Student: The target is a bacterial PIG-L family deacetylase: MSLTKIALKIAAPAPKIEDFERFLFIGPHPDDIEIGAGATAAKLAAAGKQVSFLICLDGRYGMENAPAGMTSEQLIGVRKEEAIASALALGVERVTFLDFCDGGFYEVGALRDAMAKAVGESGAQVIFAPDPDCASECHTDHLNVGRIAKELAFFAPFDDIMARRGAKSAPVEAIALYMTARPNRFVKTAGYLERQLAALFDCHQSQFPRGCAAGKSIELYLKLRAADFGLRTLSRSAEGFRVLGRTQMHCLPEAGL
The starting nanobody, numbered sequentially along its chain, is: QVQLVESGGGVVQTGDSLMLSCTVSGHISNALAMGWFRQTPRKQREFVAAILRYRDITIYGNSVKGRFTVSRDNAKNMVYLRMNSLKPEDTAVYFCAVMLAGTFLARSSDDYTYWGQGTQVTVSS

Backbone model:
């Protein structure tokens, strides 16, 4: 660890997620928010914070565990209702769907403009999104949504730039990247892990039908990650994020380490 | 052309039950939810209840929770509101509404696209 990185951690620490009031959780597909940050979303909602979900792609090709005979077009509506049920179970009442086609079948600029409009309407201070710099992430939608979310977190407060995207500005102070290999902030989630798992597995039945191997693997992984992050924070469970505040978002290479 | 028509309103006594119906005519291929709102003179529309298009996921306003039940019959394109244990405070014009795809926020009247003309419910002491 360089001396510069140590000095920056002391002089300009990443902001604490729970110090804010308005949050937008951005998911590429239905269920992604719950997997990456569902316990934190439930905790913030329970604390009376303004919490909204933005789901960018429709997930129509998530067919592996879908009911027999269901078409990809039918799955779009099913996954929307699953996502709404899941959000409500977490205490989140506002869910926006952008309806872009799962698998990268869209112009990235159109996705960016739609995401900008949703960020502006949300008035968010903190954006949650998947980490586009996760070396193992190969899904184009996760990479695109994460990269765009990082750009929008920086540009959201700029009235003129957001207006060129057809959007209102928003007072974004930080981005919290989930599904990251390099977390720098943790939210203690004791009492909320169970709600996260229930929302995920009781609501997203088209993806995780009872007893399926994929669901068992993800449940074990989430429990293991929660316990590992809990140990780092002297808690039974926690979720970890890569957080960038305004001072870390631009022209500061050591913030990326 | 989409039209929503409410029926079943009327004058009832405190403690009575009443069921409102909403007939949806026309084709709404992208409906996300159907809901009920109510309005008294000089007040903003108050959210009463909503139900998702296909699943029986329901949301209720705080003042009616436990007393009112929203349901639907997709084969008949109808939405229902069963109102039990009615109080004088429930006196209002009740509106049926449909939410199209985009943003789901059941409690916000601004997020509903199509509205009925309303039906009067009066609960006397």

Tutor: All structures and binding changes here are computed predictions, not laboratory measurements.

Student: Is the binder mutant S108->D a gain or a loss for binding?

Tutor: A predicted loss. S108 sits in CDR3, the binder's third hypervariable loop, and neither serine nor aspartate holds a lasting contact with the target there. The change adds a negative charge, and elsewhere the binder's T103 settles against the target's T96, but these contacts do not explain the decline. The starting design remains the reference, meaning the best design so far.

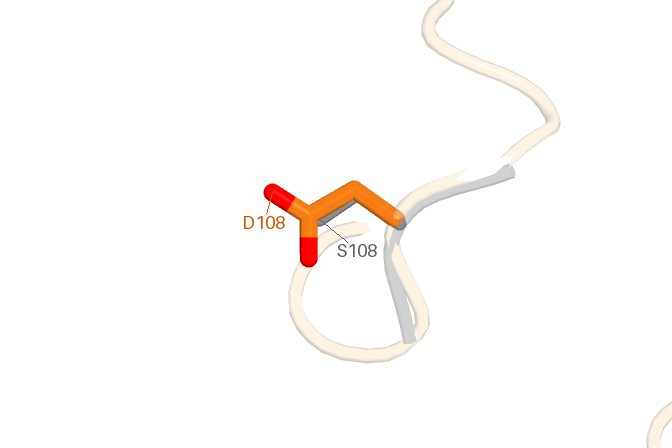
S108->D has no target residue close enough to draw; close-ups show the old side chain in gray, the new one in orange and any target residues in blue. The close-ups each come from a single predicted structure, whose polar contacts are dashed; the text goes by what most predictions agree on, which may be fewer bonds.

Student: Is I57->L worse at binding than the reference?

Tutor: Yes, it is predicted to be far worse. In CDR2, both isoleucine and leucine rest against the target's A85, but their neighbors behave differently. The binder's Y54 and R55 lose their backbone hydrogen bonds to the target's E81, and its L52 loses contact with that glutamate too. A new salt bridge from binder R53 to E81 and new packing of Y54 against A85 apparently fail to compensate. Leucine has the same size as isoleucine but branches farther from the backbone, so its shape may unsettle the loop. I57 stays.

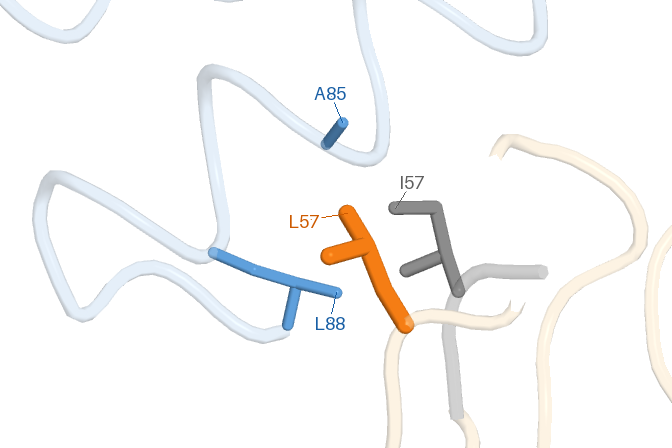
I57->L is shown with the target's A85 and L88.

Student: How does F104->P compare with the reference in affinity?

Tutor: It falls far short in the prediction. F104 in CDR3 lies against the target's I84 and L88, while its backbone hydrogen-bonds to that of V95 in a target strand. Proline only grazes I84 and loses that bond, plausibly because it has neither a large aromatic ring nor a backbone NH.

The pose also shifts. Binder G102 loses its backbone bond to target F97, and binder I59 and T103 lose their packing against target L88 and R94, respectively. New contacts, including binder L32 with target K80, do not rescue the mutant, and F104 is kept.

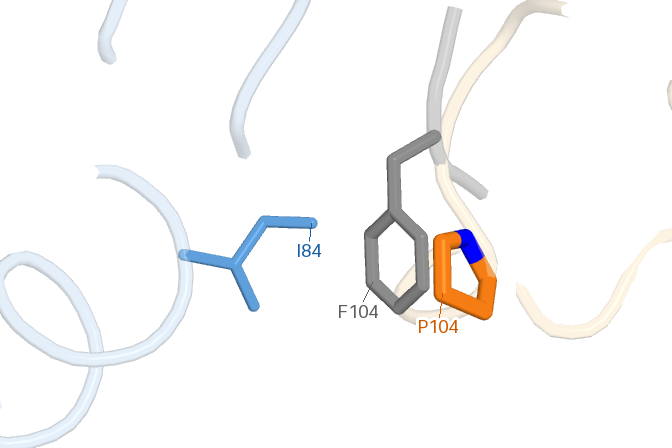
F104->P is shown with the target's I84, with the old binder laid onto the new pose.

Student: Does R55->N compromise recognition of the target?

Tutor: Yes, modelled recognition suffers badly. R55 in CDR2 leans on the target's E81, bonds to it through the binder's backbone, and also hydrogen-bonds to the backbone of the target's C203. Asparagine keeps only the backbone bond to E81. The shorter, neutral side chain probably lacks the reach and charge that suit this acidic patch, so arginine stays.

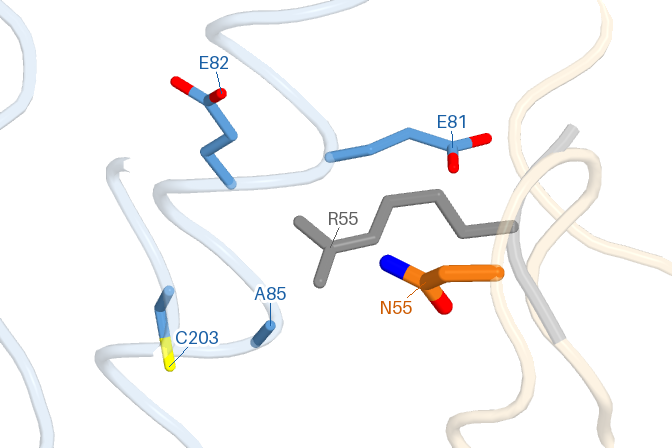
R55->N is shown with the target's E81, E82, A85 and C203.

Student: How does F104->Y look for binding?

Tutor: Very poor, with a steep fall in predicted binding. Tyrosine preserves the packing against the target's I84 and L88 and the backbone bond to its V95. However, the binder's I59 trades its contact with target L88 for one with target E93. The extra hydroxyl may be hard to accommodate in this hydrophobic spot, though the contacts hardly account for so large a loss. The reference is unchanged.

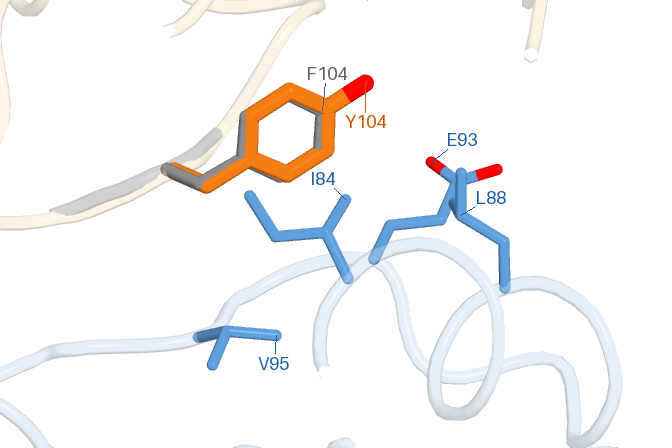
F104->Y is shown with the target's I84, L88, E93 and V95.

Student: Tell me what T103->K does to affinity.

Tutor: It sharply lowers the computed affinity. T103 in CDR3 sits against the target's R94 and hydrogen-bonds to its T96. Lysine gives up both to form a salt bridge with the target's E121. Binder R55 also gains a salt bridge, to target E82, while binder L105 loses contact with target E93. New salt bridges evidently do not guarantee improvement: a short polar residue seems to suit this strand better than a long positive one beside R94. T103 is retained.

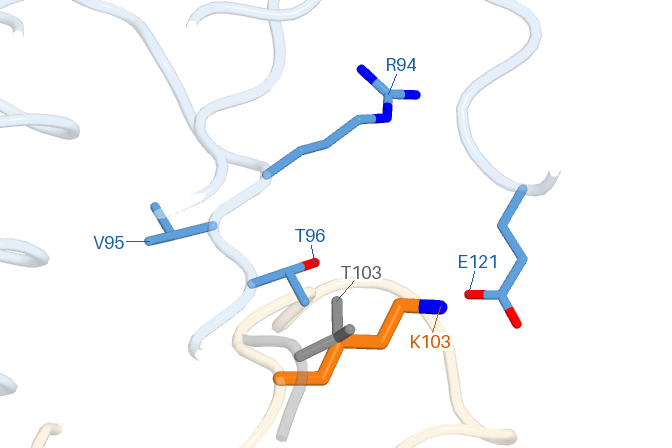
T103->K is shown with the target's R94, V95, T96 and E121.

Student: Is I57->V a gain or a loss, in your view?

Tutor: A gain, according to the prediction. Where isoleucine presses against the target's A85, valine only brushes A85 and L88. It is a carbon smaller but keeps the branch next to the backbone that leucine lacks, so it may let CDR2 sit more comfortably. That is an inference, since lighter contact alone does not explain a gain. This mutant becomes the reference.

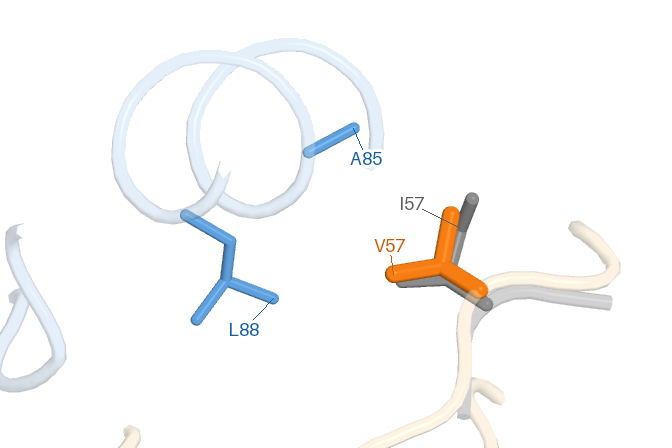
I57->V is shown with the target's A85 and L88.

Student: Does L52->E bind worse than this new reference?

Tutor: Yes, it is expected to bind far worse. L52 in CDR2 nestles against the target's E81 and I84. With glutamate, the binder cannot be placed reliably, so its new contacts are unknown. A likely problem is that a negative charge replaces a hydrophobic group right beside the negative E81. The change is dropped.

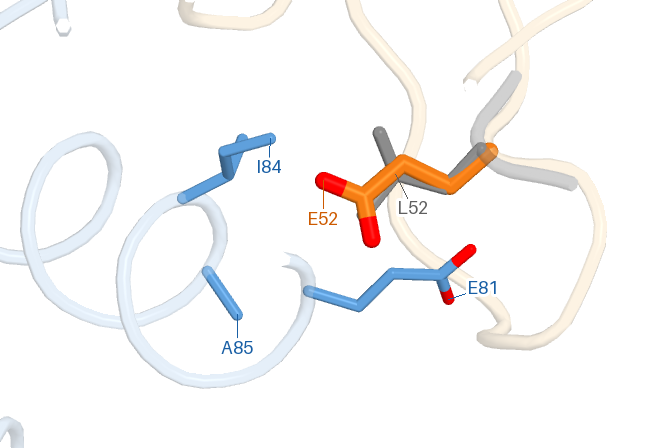
L52->E is shown with the target's E81, I84 and A85, with the mutant laid onto the earlier design's pose.

Student: How does the affinity of G102->R compare with the reference?

Tutor: The two are closely matched in the prediction. G102 in CDR3 makes a backbone-to-backbone hydrogen bond with the target's F97, and arginine keeps it without adding a lasting contact. That bond needs no particular side chain, which may be why arginine is tolerated. With no clear benefit, the reference keeps glycine.

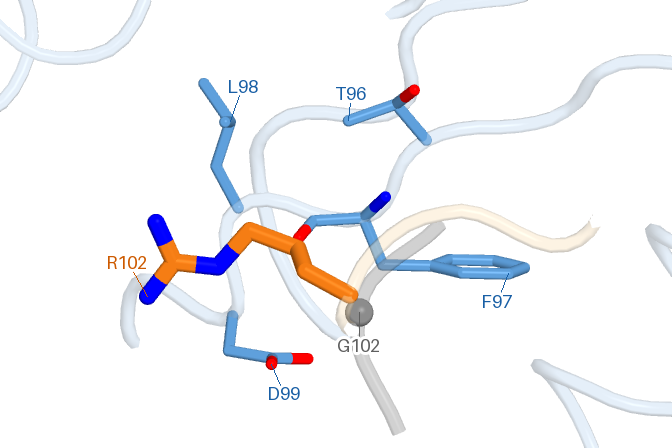
G102->R is shown with the target's T96, F97, L98 and D99.

Student: Does L105->D compromise recognition?

Tutor: No, predicted recognition improves. L105 in CDR3 lies against the target's E93 and R94, both charged. Aspartate lets go of E93, stays against R94 and forms a salt bridge with it. The binder's D111 also gains a salt bridge to R94. A small acidic residue seems to complement this arginine better than a hydrophobic one does. The change joins I57->V in the reference.

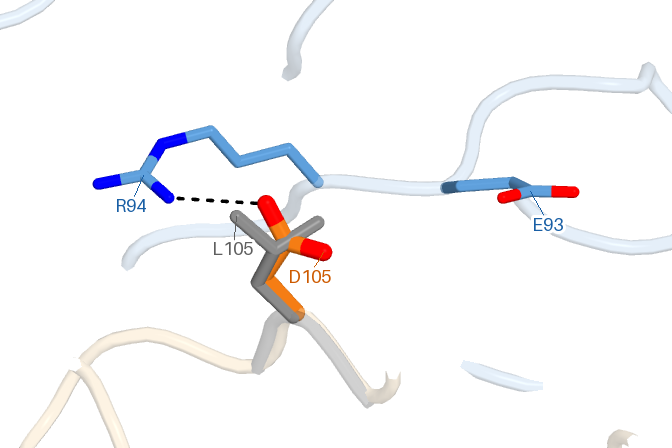
L105->D is shown with the target's E93 and R94.

Student: How does binding look with R107->L?

Tutor: Poor, as modelled binding deteriorates. R107 in CDR3 forms a salt bridge with the target's E93, whereas leucine only skims that residue. Elsewhere, binder R55 gains packing against target A85 and a hydrogen bond to the backbone of target D202. The lost charge pair probably outweighs these additions, and R107 stays.

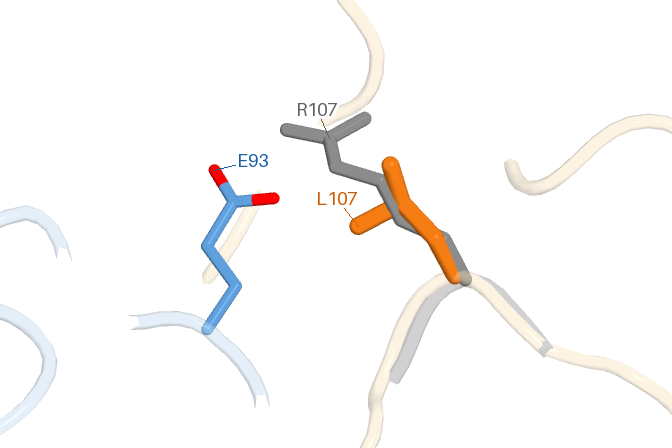
R107->L is shown with the target's E93.

Student: What does I59->Q do to affinity?

Tutor: It leaves the predicted affinity about the same. I59 in CDR2 rests against the target's L88, and so does glutamine. Its methylene groups may supply enough nonpolar surface despite the polar tip. The reference keeps isoleucine.

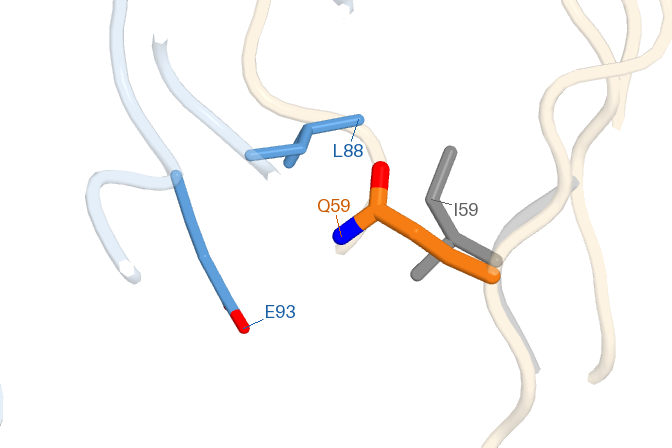
I59->Q is shown with the target's L88 and E93.

Student: Would you call L52->F a gain or a loss?

Tutor: A large predicted loss. Leucine fits against the target's E81 and I84, but the phenylalanine mutant has no trustworthy pose from which to read contacts. Its ring may be too bulky for the space. Since glutamate also fares badly, this position seems to need both nonpolar character and a suitable shape. L52 remains.

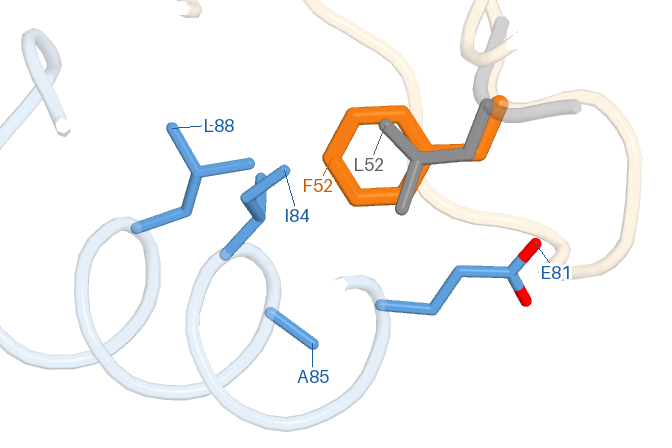
L52->F is shown with the target's E81, I84, A85 and L88, with the mutant laid onto the earlier design's pose.

Student: Is G102->F worse at binding than the reference?

Tutor: Yes, its computed binding is weaker. The backbone bond to the target's F97 survives, as it does with arginine, so the contacts leave the difference unexplained. Size alone is an unlikely cause, because arginine is large too, but a rigid hydrophobic ring may be less welcome than a flexible charged chain. Glycine stays.

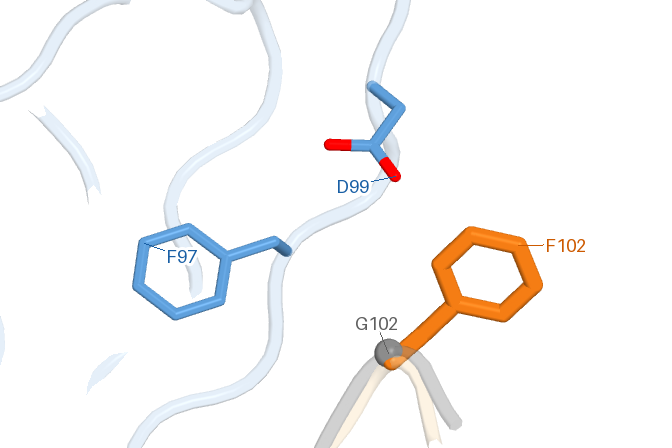
G102->F is shown with the target's F97 and D99.

Student: Which design is best overall?

Tutor: The one carrying I57->V + L105->D, which is predicted to bind far better than the start and has a confidently modelled interface. Its sequence is: QVQLVESGGGVVQTGDSLMLSCTVSGHISNALAMGWFRQTPRKQREFVAAILRYRDVTIYGNSVKGRFTVSRDNAKNMVYLRMNSLKPEDTAVYFCAVMLAGTFDARSSDDYTYWGQGTQVTVSS

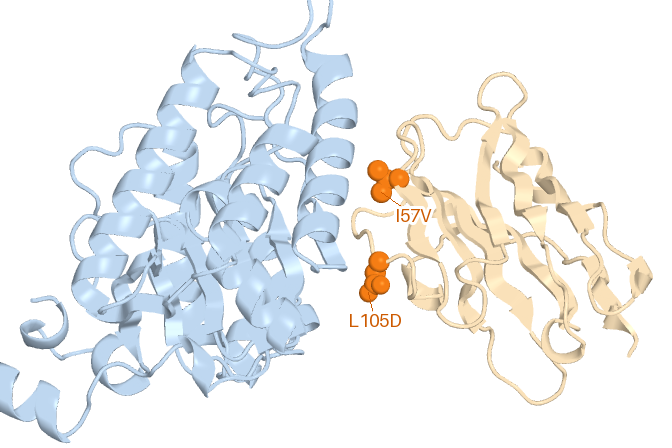
The final complex shows the target in pale blue and the binder in pale orange, with the side chains of I57->V + L105->D as orange spheres.

Student: What does this target want from a binder?

Tutor: The predictions favor a binder that grips both a helix and the neighboring strand. On the target's helix, E81 takes backbone hydrogen bonds from the binder's R53, Y54 and R55, while I84 and L88 offer hydrophobic surface. Among the residues tried, the binder does best with leucine at 52, a long positive arginine at 55, a small branched valine at 57 and phenylalanine at 104. Position 59 accepts isoleucine or glutamine.

Along the strand, the predictions favor backbone pairing of binder G102 with target F97 and binder F104 with target V95, with the short polar T103 between them bonding to target T96. They also favor matched charges: the binder's acidic D105 and D111 at the target's R94, and its basic R107 at the target's E93.

They argue against glutamate or phenylalanine at binder position 52, asparagine at 55, leucine at 57, phenylalanine at 102, lysine at 103, proline or tyrosine at 104, leucine at 107 and, for unclear reasons, aspartate at 108. Near the helix, even a shifted branch or an added hydroxyl can carry a large predicted cost.